# Swapping residues in a minibinder against a DUF1844 domain-containing protein

The target is a DUF1844 domain-containing protein from Phycisphaerae.

Target sequence: MAENDKEKKIIVDEDWKSQAKKDKDALEAEEKAAQEKQQAQGGESSRPPLPEVDFAGLISMFATQAYLAMGLIAADPNEKPEPDLELGKFNIDMLALLEEKTRGNLDDEEKNLLSGALHQLRMAYVALSKQQGAE

Starting binder sequence: SLLEELRRRFEELAEKYPDDPDVSEMAKSQASQASYLLKKEDDGKLSRRALFNFLFFAYAPAAAFKDSDDPDLAKDIKELRAFLLEMMEAAAAQ

Computed backbone of the complex, before any changes:
């Protein structure tokens, strides 16, 4: 857990890079499974420092849950998760609700990030839905 | 640049799978977005954070095809996902 359940100028620059690294590492979990599975020495975890609390991090939490739910990344690289599109849609819809409830209160960067995230996640959801149902 | 290469990879993906509109339309959309970001990059208006965020979320619709029964598409998608991760690392490293 980090599961259920929930941190300036120059420092902000370094904080987004720390969050970016964390997000990239989540995406790489699936790649590691496919190539070199280092049955790592048990639960070694080089836990990165926690990112600063900001709106981008909140978006990233729901996005990561949607990625996991839709099977776009995997928590266990040796297991292929069965996609749960309903749970994926739930997390996407939570971001959509967040967009609605924060209208007028986001700066341009936050607004563009949220709308862009929703666009990309919905595109993935639609593609996966077509693959399952063909209609 | 890496963004020019990304645009080219999406364009090639769209051309390779013209009979699969879910793939080709996704690829064309992403190529168009890459073109828009290239204009911002040329104008000096593309921050590394904005580039990273685009790459991070562009990963999702590409990854939707990672388990395709078409082995050529699955391979192409695997290579594309790897390139996106490489670009994300480059964007975050500086």
């Amino acid at each position: 857990m980090a599961e259920n359940d929930k941190e300036k100028k120059i420092i902000v620059d370094e904080d987004w890079k720390s969050q970016a690294k964390k997000d990239k590492d989540a995406l790489e979990a699936e790649e590691k499974a496919a190539q070199e599975k280092q049955q790592a020495q048990g639960g070694e975890s080089s836990r990165p420092p926690l990112p600063e609390v900001d709106f981008a991090g909140l978006i990233s939490m729901f996005a990561t849950q949607a990625y996991l739910a839709m099977g776009l990344i995997a928590a266990d690289p040796n297991e292929k998760p069965e996609p749960d599109l309903e749970l994926g849609k739930f997390n996407i819809d939570m971001l959509a609700l967040l967009e609605e409830k924060t209208r007028g209160n986001l700066d341009d960067e936050e607004k563009n990030l949220l709308s862009g995230a929703l666009h990309q996640l919905r595109m993935a959801y639609v593609a996966l839905s077509k693959q399952q149902g063909a209609e | 640049s890496l963004l020019e290469e990304l645009r080219r990879r999406f364009e090639e993906l769209a051309e390779k799978y013209p009979d699969d509109p879910d793939v080709s339309e996704m690829a064309k959309s992403q190529a168009s977005q890459a073109s828009y970001l290239l204009k911002k990059e040329d104008d000096g208006k593309l921050s590394r954070r904005a580039l990273f965020n685009f790459l991070f979320f562009a990963y999702a619709p590409a990854a939707a095809f990672k388990d395709s029964d078409d082995p050529d598409l699955a391979k192409d998608i695997k290579e594309l996902r790897a390139f996106l991760l490489e670009m994300m690392e480059a964007a975050a490293a500086q």

All structures and binding changes here come from computation, and none has been measured.

## Trial 1: A50E

Binder A50, in helix 3, has no lasting contact with the target. With glutamate in its place, computed binding goes up, and A50E joins the running best. E50 finds no steady partner either, so the contacts don't explain the gain.

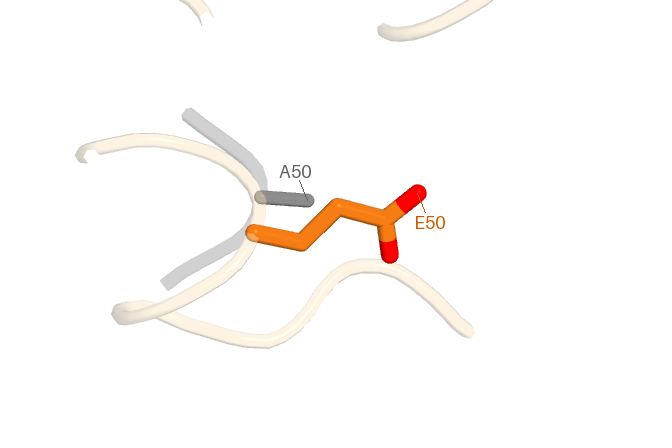
A50E, with the old side chain in gray and the new one in orange; target residues, blue in close-ups, are too distant to be drawn here. Each close-up shows one of several predicted models, with close polar atoms joined by dashes; the discussion ignores those that don't recur across predictions.

## Trial 2: A58L and Q94L

Binder A58 in helix 3 grazes target Q120, while the terminal Q94 just reaches target K17. Making both leucine sends computed binding down, so neither swap is kept. L58 still only grazes Q120, although L94 now rests against K17 and binder S29 against target M123. These added contacts offer no clear reason for the loss.

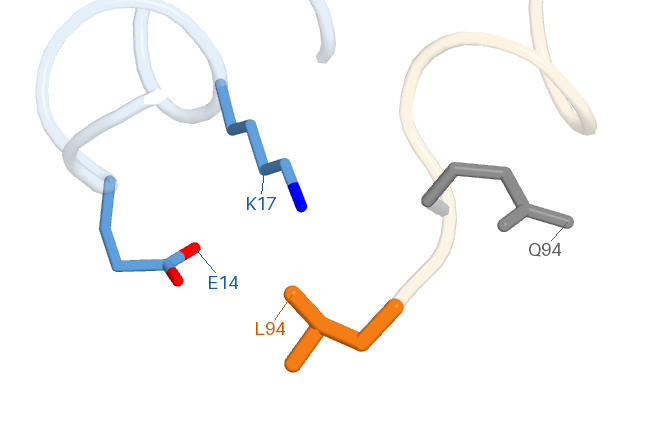
Q94L beside target E14 and K17.

## Trial 3: F56I and A63L

In helix 3, binder F56 lies against target D23, L27 and Y67, with a backbone hydrogen bond to Y67, and binder A63 meets target L72. Computed binding goes down sharply with this pair, and no reliable bound arrangement emerges. Isoleucine may fail to replace the broad aromatic face, or leucine may crowd a spot suited to alanine.

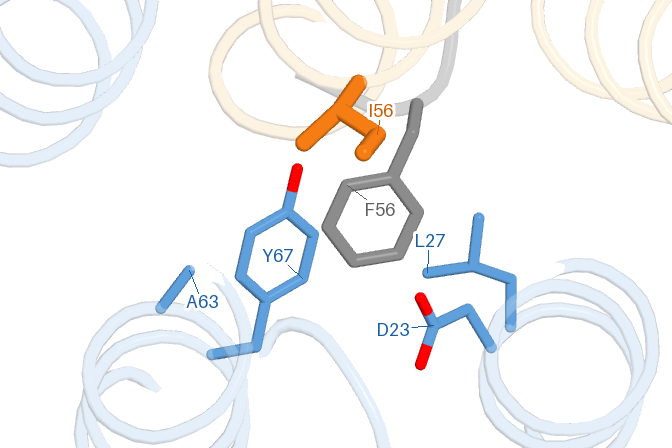
F56I laid onto the earlier pose, with target D23, L27, A63 and Y67.

## Trial 4: R49E and A60M

Binder R49 touches target W16 and forms a salt bridge with target D54. Further along helix 3, binder A60 sits against target Y67. The two swaps take computed binding far down and leave the binder's placement uncertain. Reversing the charge could repel D54, and methionine could be too long to fit beside Y67, but the trial cannot separate these effects.

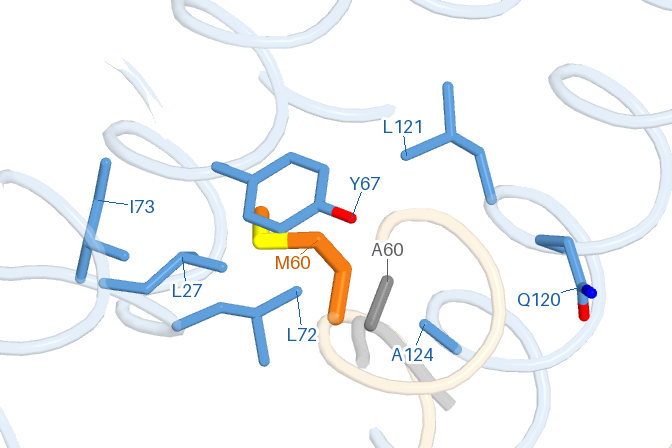
A60M on the earlier pose, among target residues including Y67, L72, I73 and A124.

## Trial 5: S29F

Binder S29, in helix 2, makes only glancing contact with target H119 and M123. When it becomes phenylalanine, computed binding goes down.

The ring lies against target H119, Q120 and M123. Binder F57 also gains contact with target I59, and binder A60 a backbone hydrogen bond to target Y67. Despite all this, a large nonpolar group may suit the site poorly, since it covers histidine and glutamine without offering them a hydrogen bond.

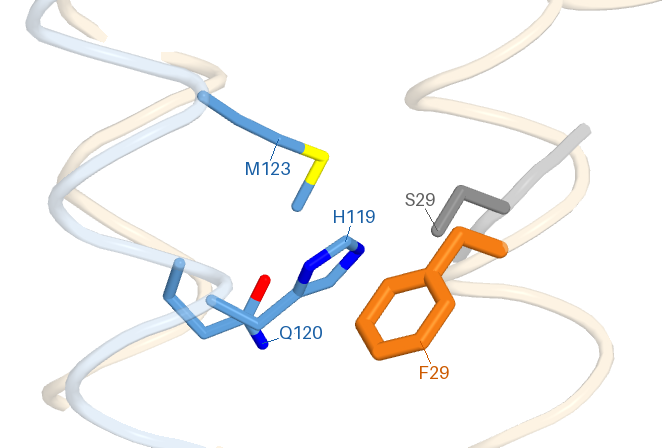
S29F with target H119, Q120 and M123.

## Trial 6: A58S and Y59F

These binder residues are neighbors in helix 3. A58 brushes target Q120, while Y59 leans on target L27 and hydrogen-bonds to target E31. Computed binding goes down a long way, with no dependable pose. Phenylalanine lacks the hydroxyl that can bond to E31, a plausible cause, though serine may also weaken the helix.

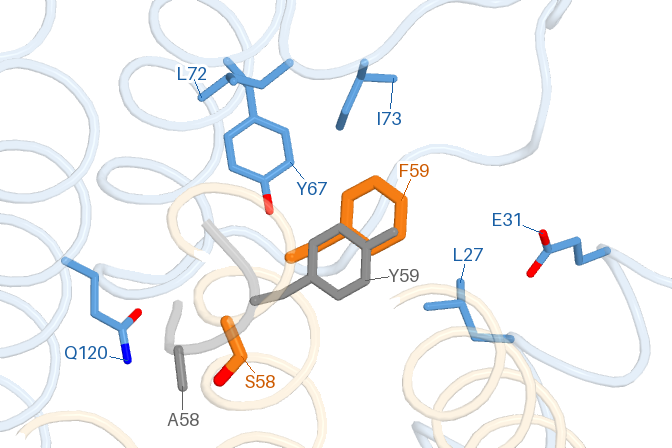
Y59F and A58S, with target residues including L27, E31, Y67 and Q120.

## Trial 7: Y59Q and A91L

Binder Y59, the partner of target L27 and E31, now becomes glutamine. Binder A91 in helix 4, which skims target W16, becomes leucine. Down goes computed binding, by a large margin, and the complex cannot be modelled with confidence. Glutamine can hydrogen-bond but has no ring, so the site may need both features of tyrosine. A91L could share the blame.

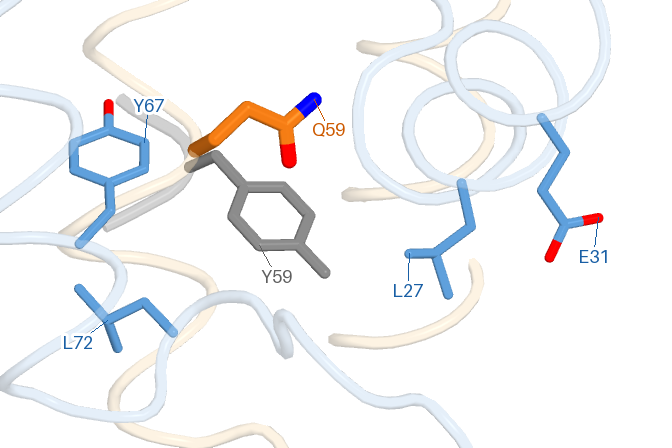
Y59Q near target L27, E31, Y67 and L72.

## Trial 8: F57P and Y59N

Binder F57 in helix 3 nestles among target A63, L113, A117, Q120 and L121, and binder Y59 still engages target L27 and E31. Swapping both drives computed binding steeply down, leaving no trustworthy pose. Proline probably disrupts the helix, and asparagine lacks the reach of tyrosine. The running best still carries only A50E.

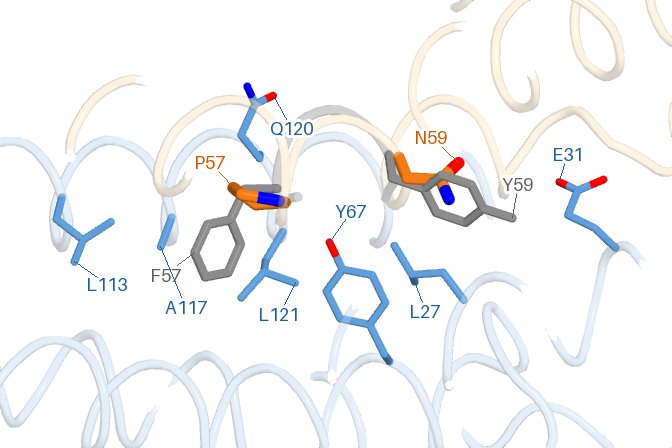
F57P and Y59N on the earlier pose, with target residues including L27, E31, L113 and A117.

## Trial 9: F57N and A64V

This trial puts asparagine at binder F57, in the largely nonpolar patch around target L113 and A117. It also puts valine at binder A64, later in helix 3, which contacts target A124 and L128 and makes a backbone hydrogen bond to target Q131. Computed binding goes up strongly, and both swaps enter the running best.

The binder repositions. N57 hydrogen-bonds to target Y67, and V64 fits against target L72, A124 and A127 while keeping the Q131 bond. Helix 2 gains contacts too: binder D22 meets target A127, binder Q30 rests on target Q120, and binder S29 hydrogen-bonds to that same glutamine. In exchange, binder F56 loses its backbone bond to Y67, and binder P61 leaves target Q120 and M123.

A polar partner for Y67 and a fuller hydrophobic fit at position 64 could both help, so neither swap can take sole credit.

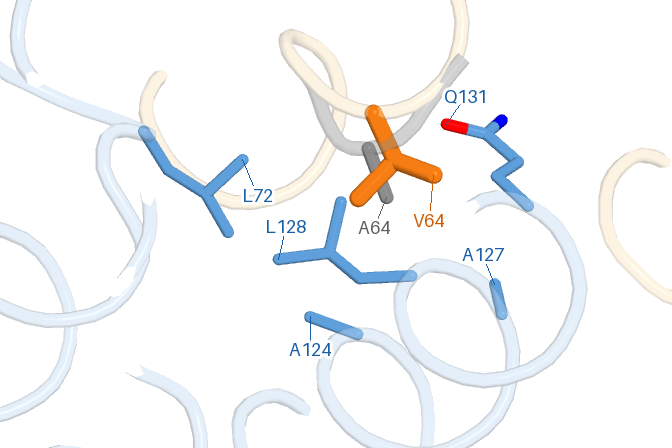
A64V among target L72, A124, A127, L128 and Q131.

## Trial 10: S29F

In the new running best, binder S29 hydrogen-bonds to target H119 and Q120. Phenylalanine here brings computed binding far down. The ring contacts target G116 and Q120 but makes neither bond, and binder R49 loses touch with target A56. Trading well-placed polar bonds for bulk is the likely cost.

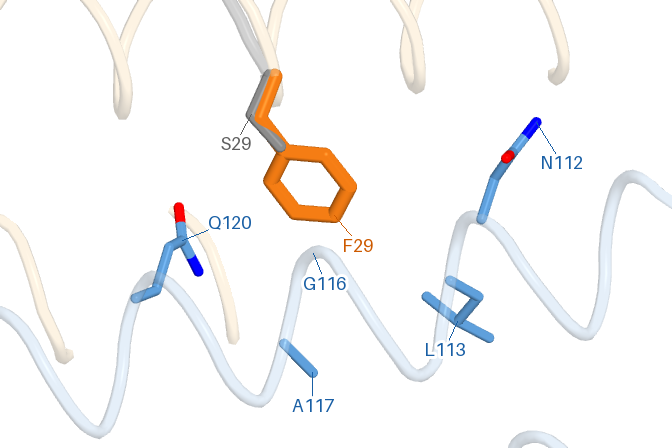
S29F with the old binder laid onto the new pose, near target N112, L113, G116, A117 and Q120.

## Trial 11: E25D and S29T

Both swaps are conservative and lie in helix 2, where binder E25 lightly touches target M123 and binder S29 bonds to target H119 and Q120. Computed binding goes down markedly.

In the shifted pose, D25 has no stable partner, and T29 touches and bonds to H119 but makes no bond to Q120. Threonine's extra methyl may spoil the geometry that serine allows, though shortening residue 25 could contribute.

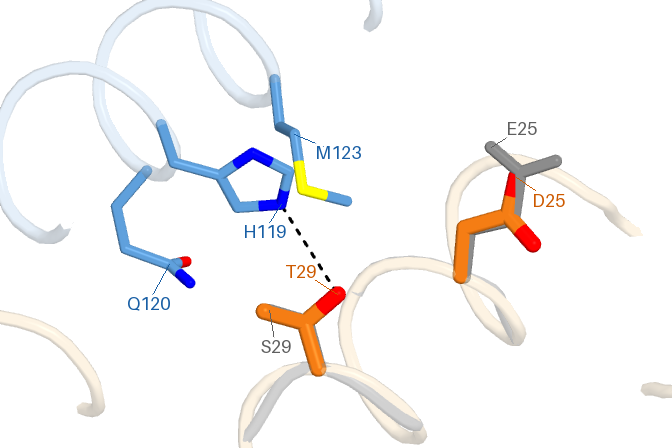
S29T and E25D with the old binder laid onto the new pose, beside target H119, Q120 and M123.

## Trial 12: A93S

Binder A93, at the end of helix 4, has no persistent target contact. Serine leaves computed binding about the same, and the swap is not carried forward. The pose moves, but S93 also stays off the interface, which probably explains the indifference.

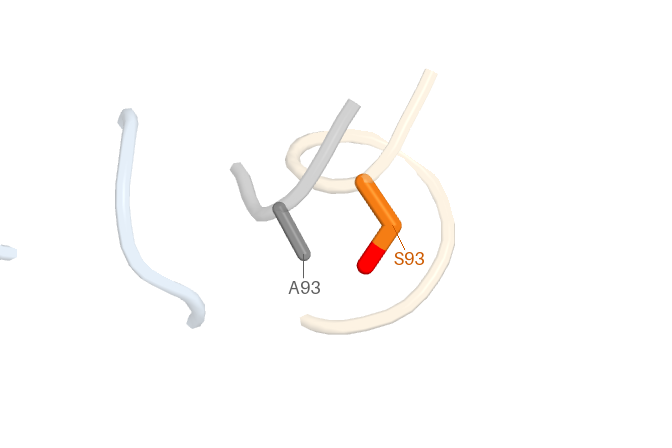
A93S with the old binder laid onto the new pose and no target residue near enough to draw.

## Trial 13: R49Q and F65A

At opposite ends of helix 3, binder R49 forms a salt bridge with target D54 and touches target A56, while binder F65 covers target A127. With both replaced, computed binding goes down heavily and the prediction settles on no convincing complex. Glutamine gives up the positive charge and alanine the ring, and either loss might loosen the helix's hold.

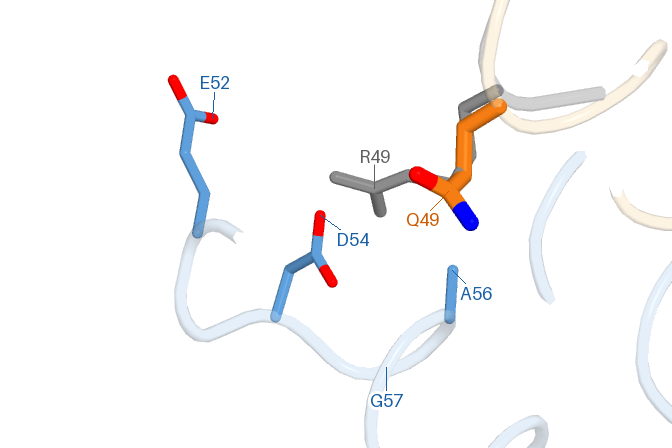
R49Q laid onto the earlier pose, with target E52, D54, A56 and G57.

## Trial 14: R49K and K66R

Two basic residues in helix 3 trade identities: binder R49, which contacts target D54 and A56, and binder K66, which has no regular partner. The exchange sends computed binding up, and this variant becomes the running best.

K49 lies against D54 and preserves the salt bridge, while R66 hydrogen-bonds to the backbone of target G71. As the pose adjusts, binder N57 meets target Q120 and binder R81 bonds to the backbone of target L72. Arginine's longer reach may help secure this target loop while lysine supplies the charge at 49, though their separate contributions are unknown.

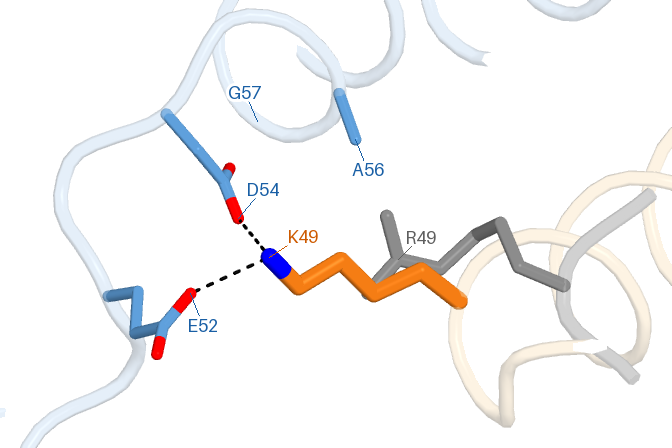
R49K beside target E52, D54, A56 and G57.

## Trial 15: N57F and E89K

Binder N57 hydrogen-bonds to target Y67 and touches target A117 and Q120. Binder E89, in helix 4, contacts and bonds to target Q19. Restoring phenylalanine at 57 while reversing the charge at 89 moves computed binding down.

F57 sits against target A63, L113 and A117, and K89 forms a salt bridge with target D25. The pose shifts, bringing binder F52 onto target A29, E30 and A33. Meanwhile binder F56 leaves Y67, and binder S29 and S47 lose their bonds to target H119 and E109, respectively. The new contacts apparently fail to repay those lost, and either swap could be responsible.

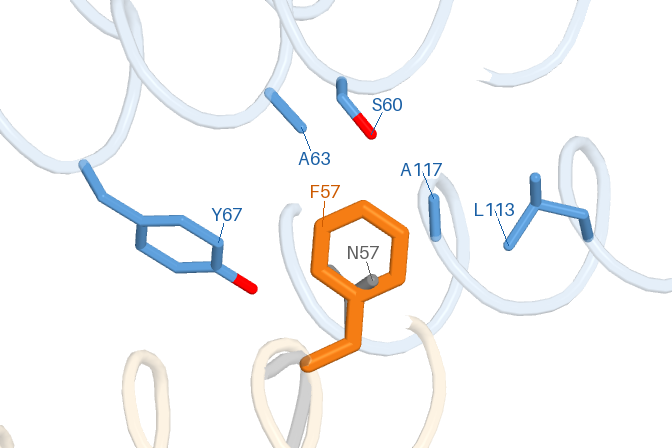
N57F with the old binder laid onto the new pose, among target S60, A63, Y67, L113 and A117.

## Trial 16: S29F

Binder S29 still bonds to target H119 and Q120 in the running best. On this background, phenylalanine pushes computed binding down a great deal. F29 touches both residues without bonding to them. The pose also changes, breaking the bonds from binder Q30 to Q120 and from binder R81 to the target L72 backbone. Losses on three backgrounds suggest that this site prefers a small polar side chain.

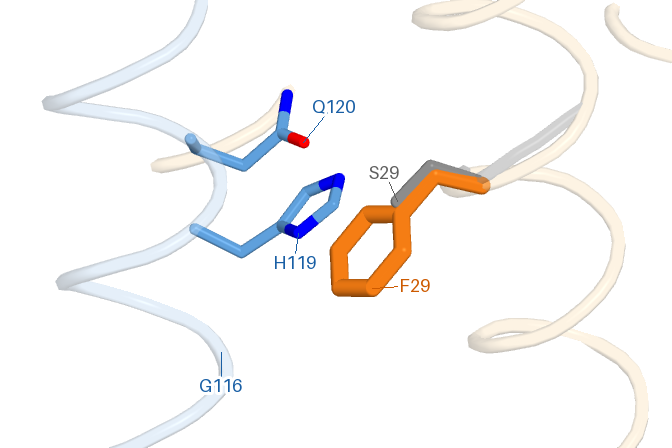
S29F with the old binder laid onto the new pose, next to target G116, H119 and Q120.

## Trial 17: V64L and D67Q

Binder V64 is surrounded by target L72, A124, A127 and L128 and has a backbone bond to target Q131. Binder D67, in the following loop, only brushes target K80. Computed binding goes far down, and no credible pose remains. Leucine may overfill a space that accepts alanine or valine, or removing the aspartate may disturb the loop.

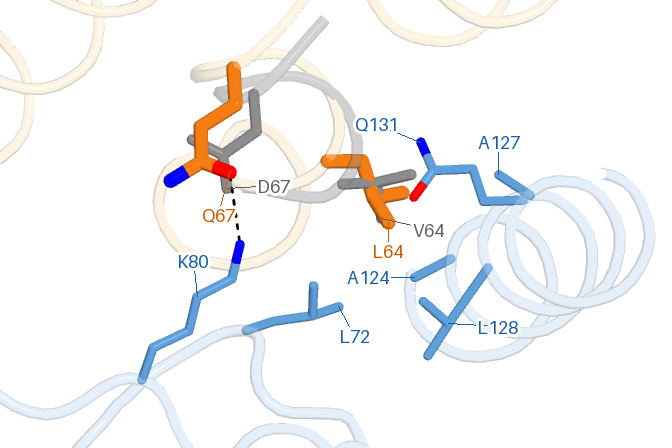
V64L and D67Q with target L72, K80, A124, A127, L128 and Q131.

## Trial 18: Y59E

In the current pose, binder Y59 rests against target I73. Glutamate alone is enough to take computed binding sharply down and leave the binding geometry unresolved. A charged side chain is probably a poor substitute for a ring beside isoleucine. This isolates position 59 as sensitive, in keeping with the earlier paired swaps.

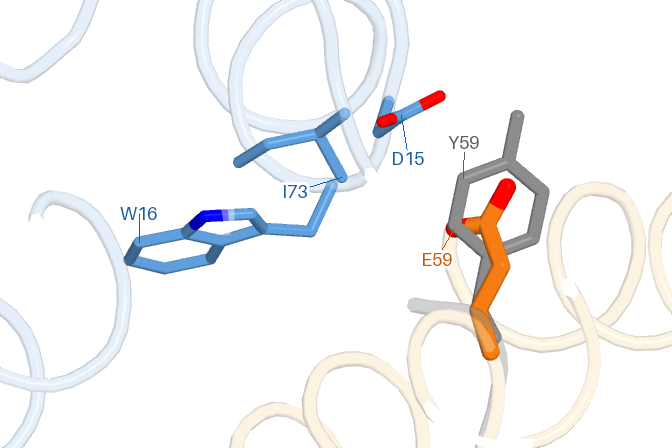
Y59E laid onto the earlier pose, with target D15, W16 and I73.

## Trial 19: P21E

Binder P21, early in helix 2, makes no sustained contact with the target. Computed binding is essentially unchanged with glutamate, so the running best stays. Although the pose shifts, E21 gains no steady partner, and the added charge seems to go unused.

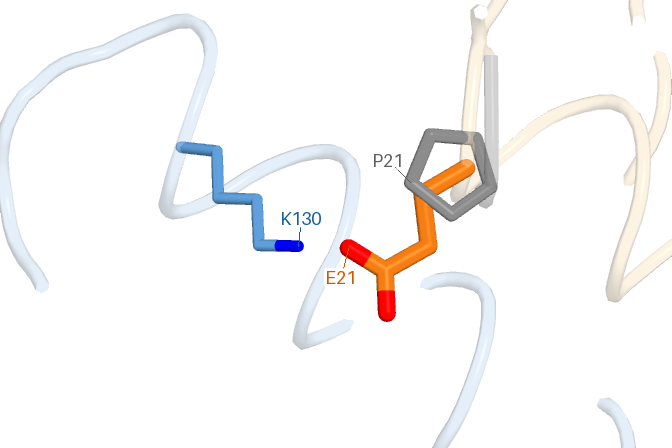
P21E near target K130.

## The overall best design

The best design comes from trial 14 and carries R49K, A50E, F57N, A64V and K66R. Its computed binding is far above that of the start, and its interface is predicted with confidence.

Final sequence: SLLEELRRRFEELAEKYPDDPDVSEMAKSQASQASYLLKKEDDGKLSRKELFNFLFNAYAPAAVFRDSDDPDLAKDIKELRAFLLEMMEAAAAQ

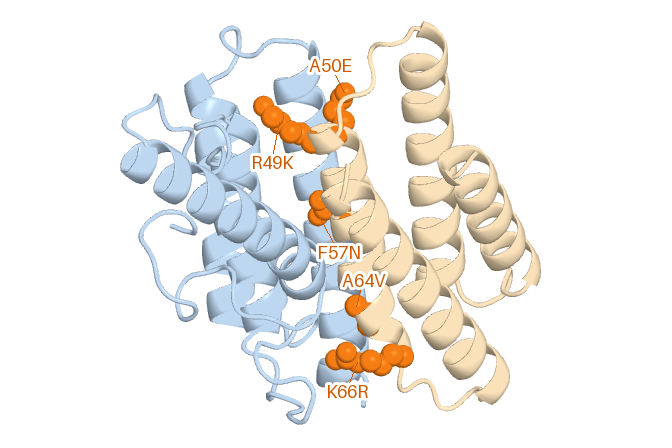
The whole final complex, with the target in pale blue, the binder in pale orange and side chains that differ from the start as orange spheres.

## What this target wants from a binder

The predictions favor an interface built on binder helix 3. Aromatic F56 and Y59 meet target I73, while F56, A60 and P61 gather around target Y67. Binder A63, V64 and F65 cover the nonpolar surface formed by target L72, A124, A127 and L128. The large gain in computed binding pairs a compact valine at 64 with an asparagine at 57 that bonds to Y67.

Around this core, the models favor specific polar partners. Binder position 49 does best with a positive charge facing target D54, and arginines at 66 and 81 reach the target backbone at G71 and L72. In helix 2, serine at 29 suits target H119 and Q120, supported by binder Q30 on Q120 and a salt bridge from binder D22 to target K130. Glutamate at binder position 50 is favored for unclear reasons, as it ends up beside the like-charged target E109.

The clearest things to avoid in the binder are phenylalanine at 29 and glutamate at 59, each of which lowers computed binding by itself. Paired swaps argue more tentatively against other replacements for Y59, losing the rings at 56 or 65, removing the positive charge at 49, proline at 57, and larger side chains at 60, 63 or, beyond valine, 64. Across these predictions, added contact is no guarantee of improvement, especially when it displaces existing hydrogen bonds.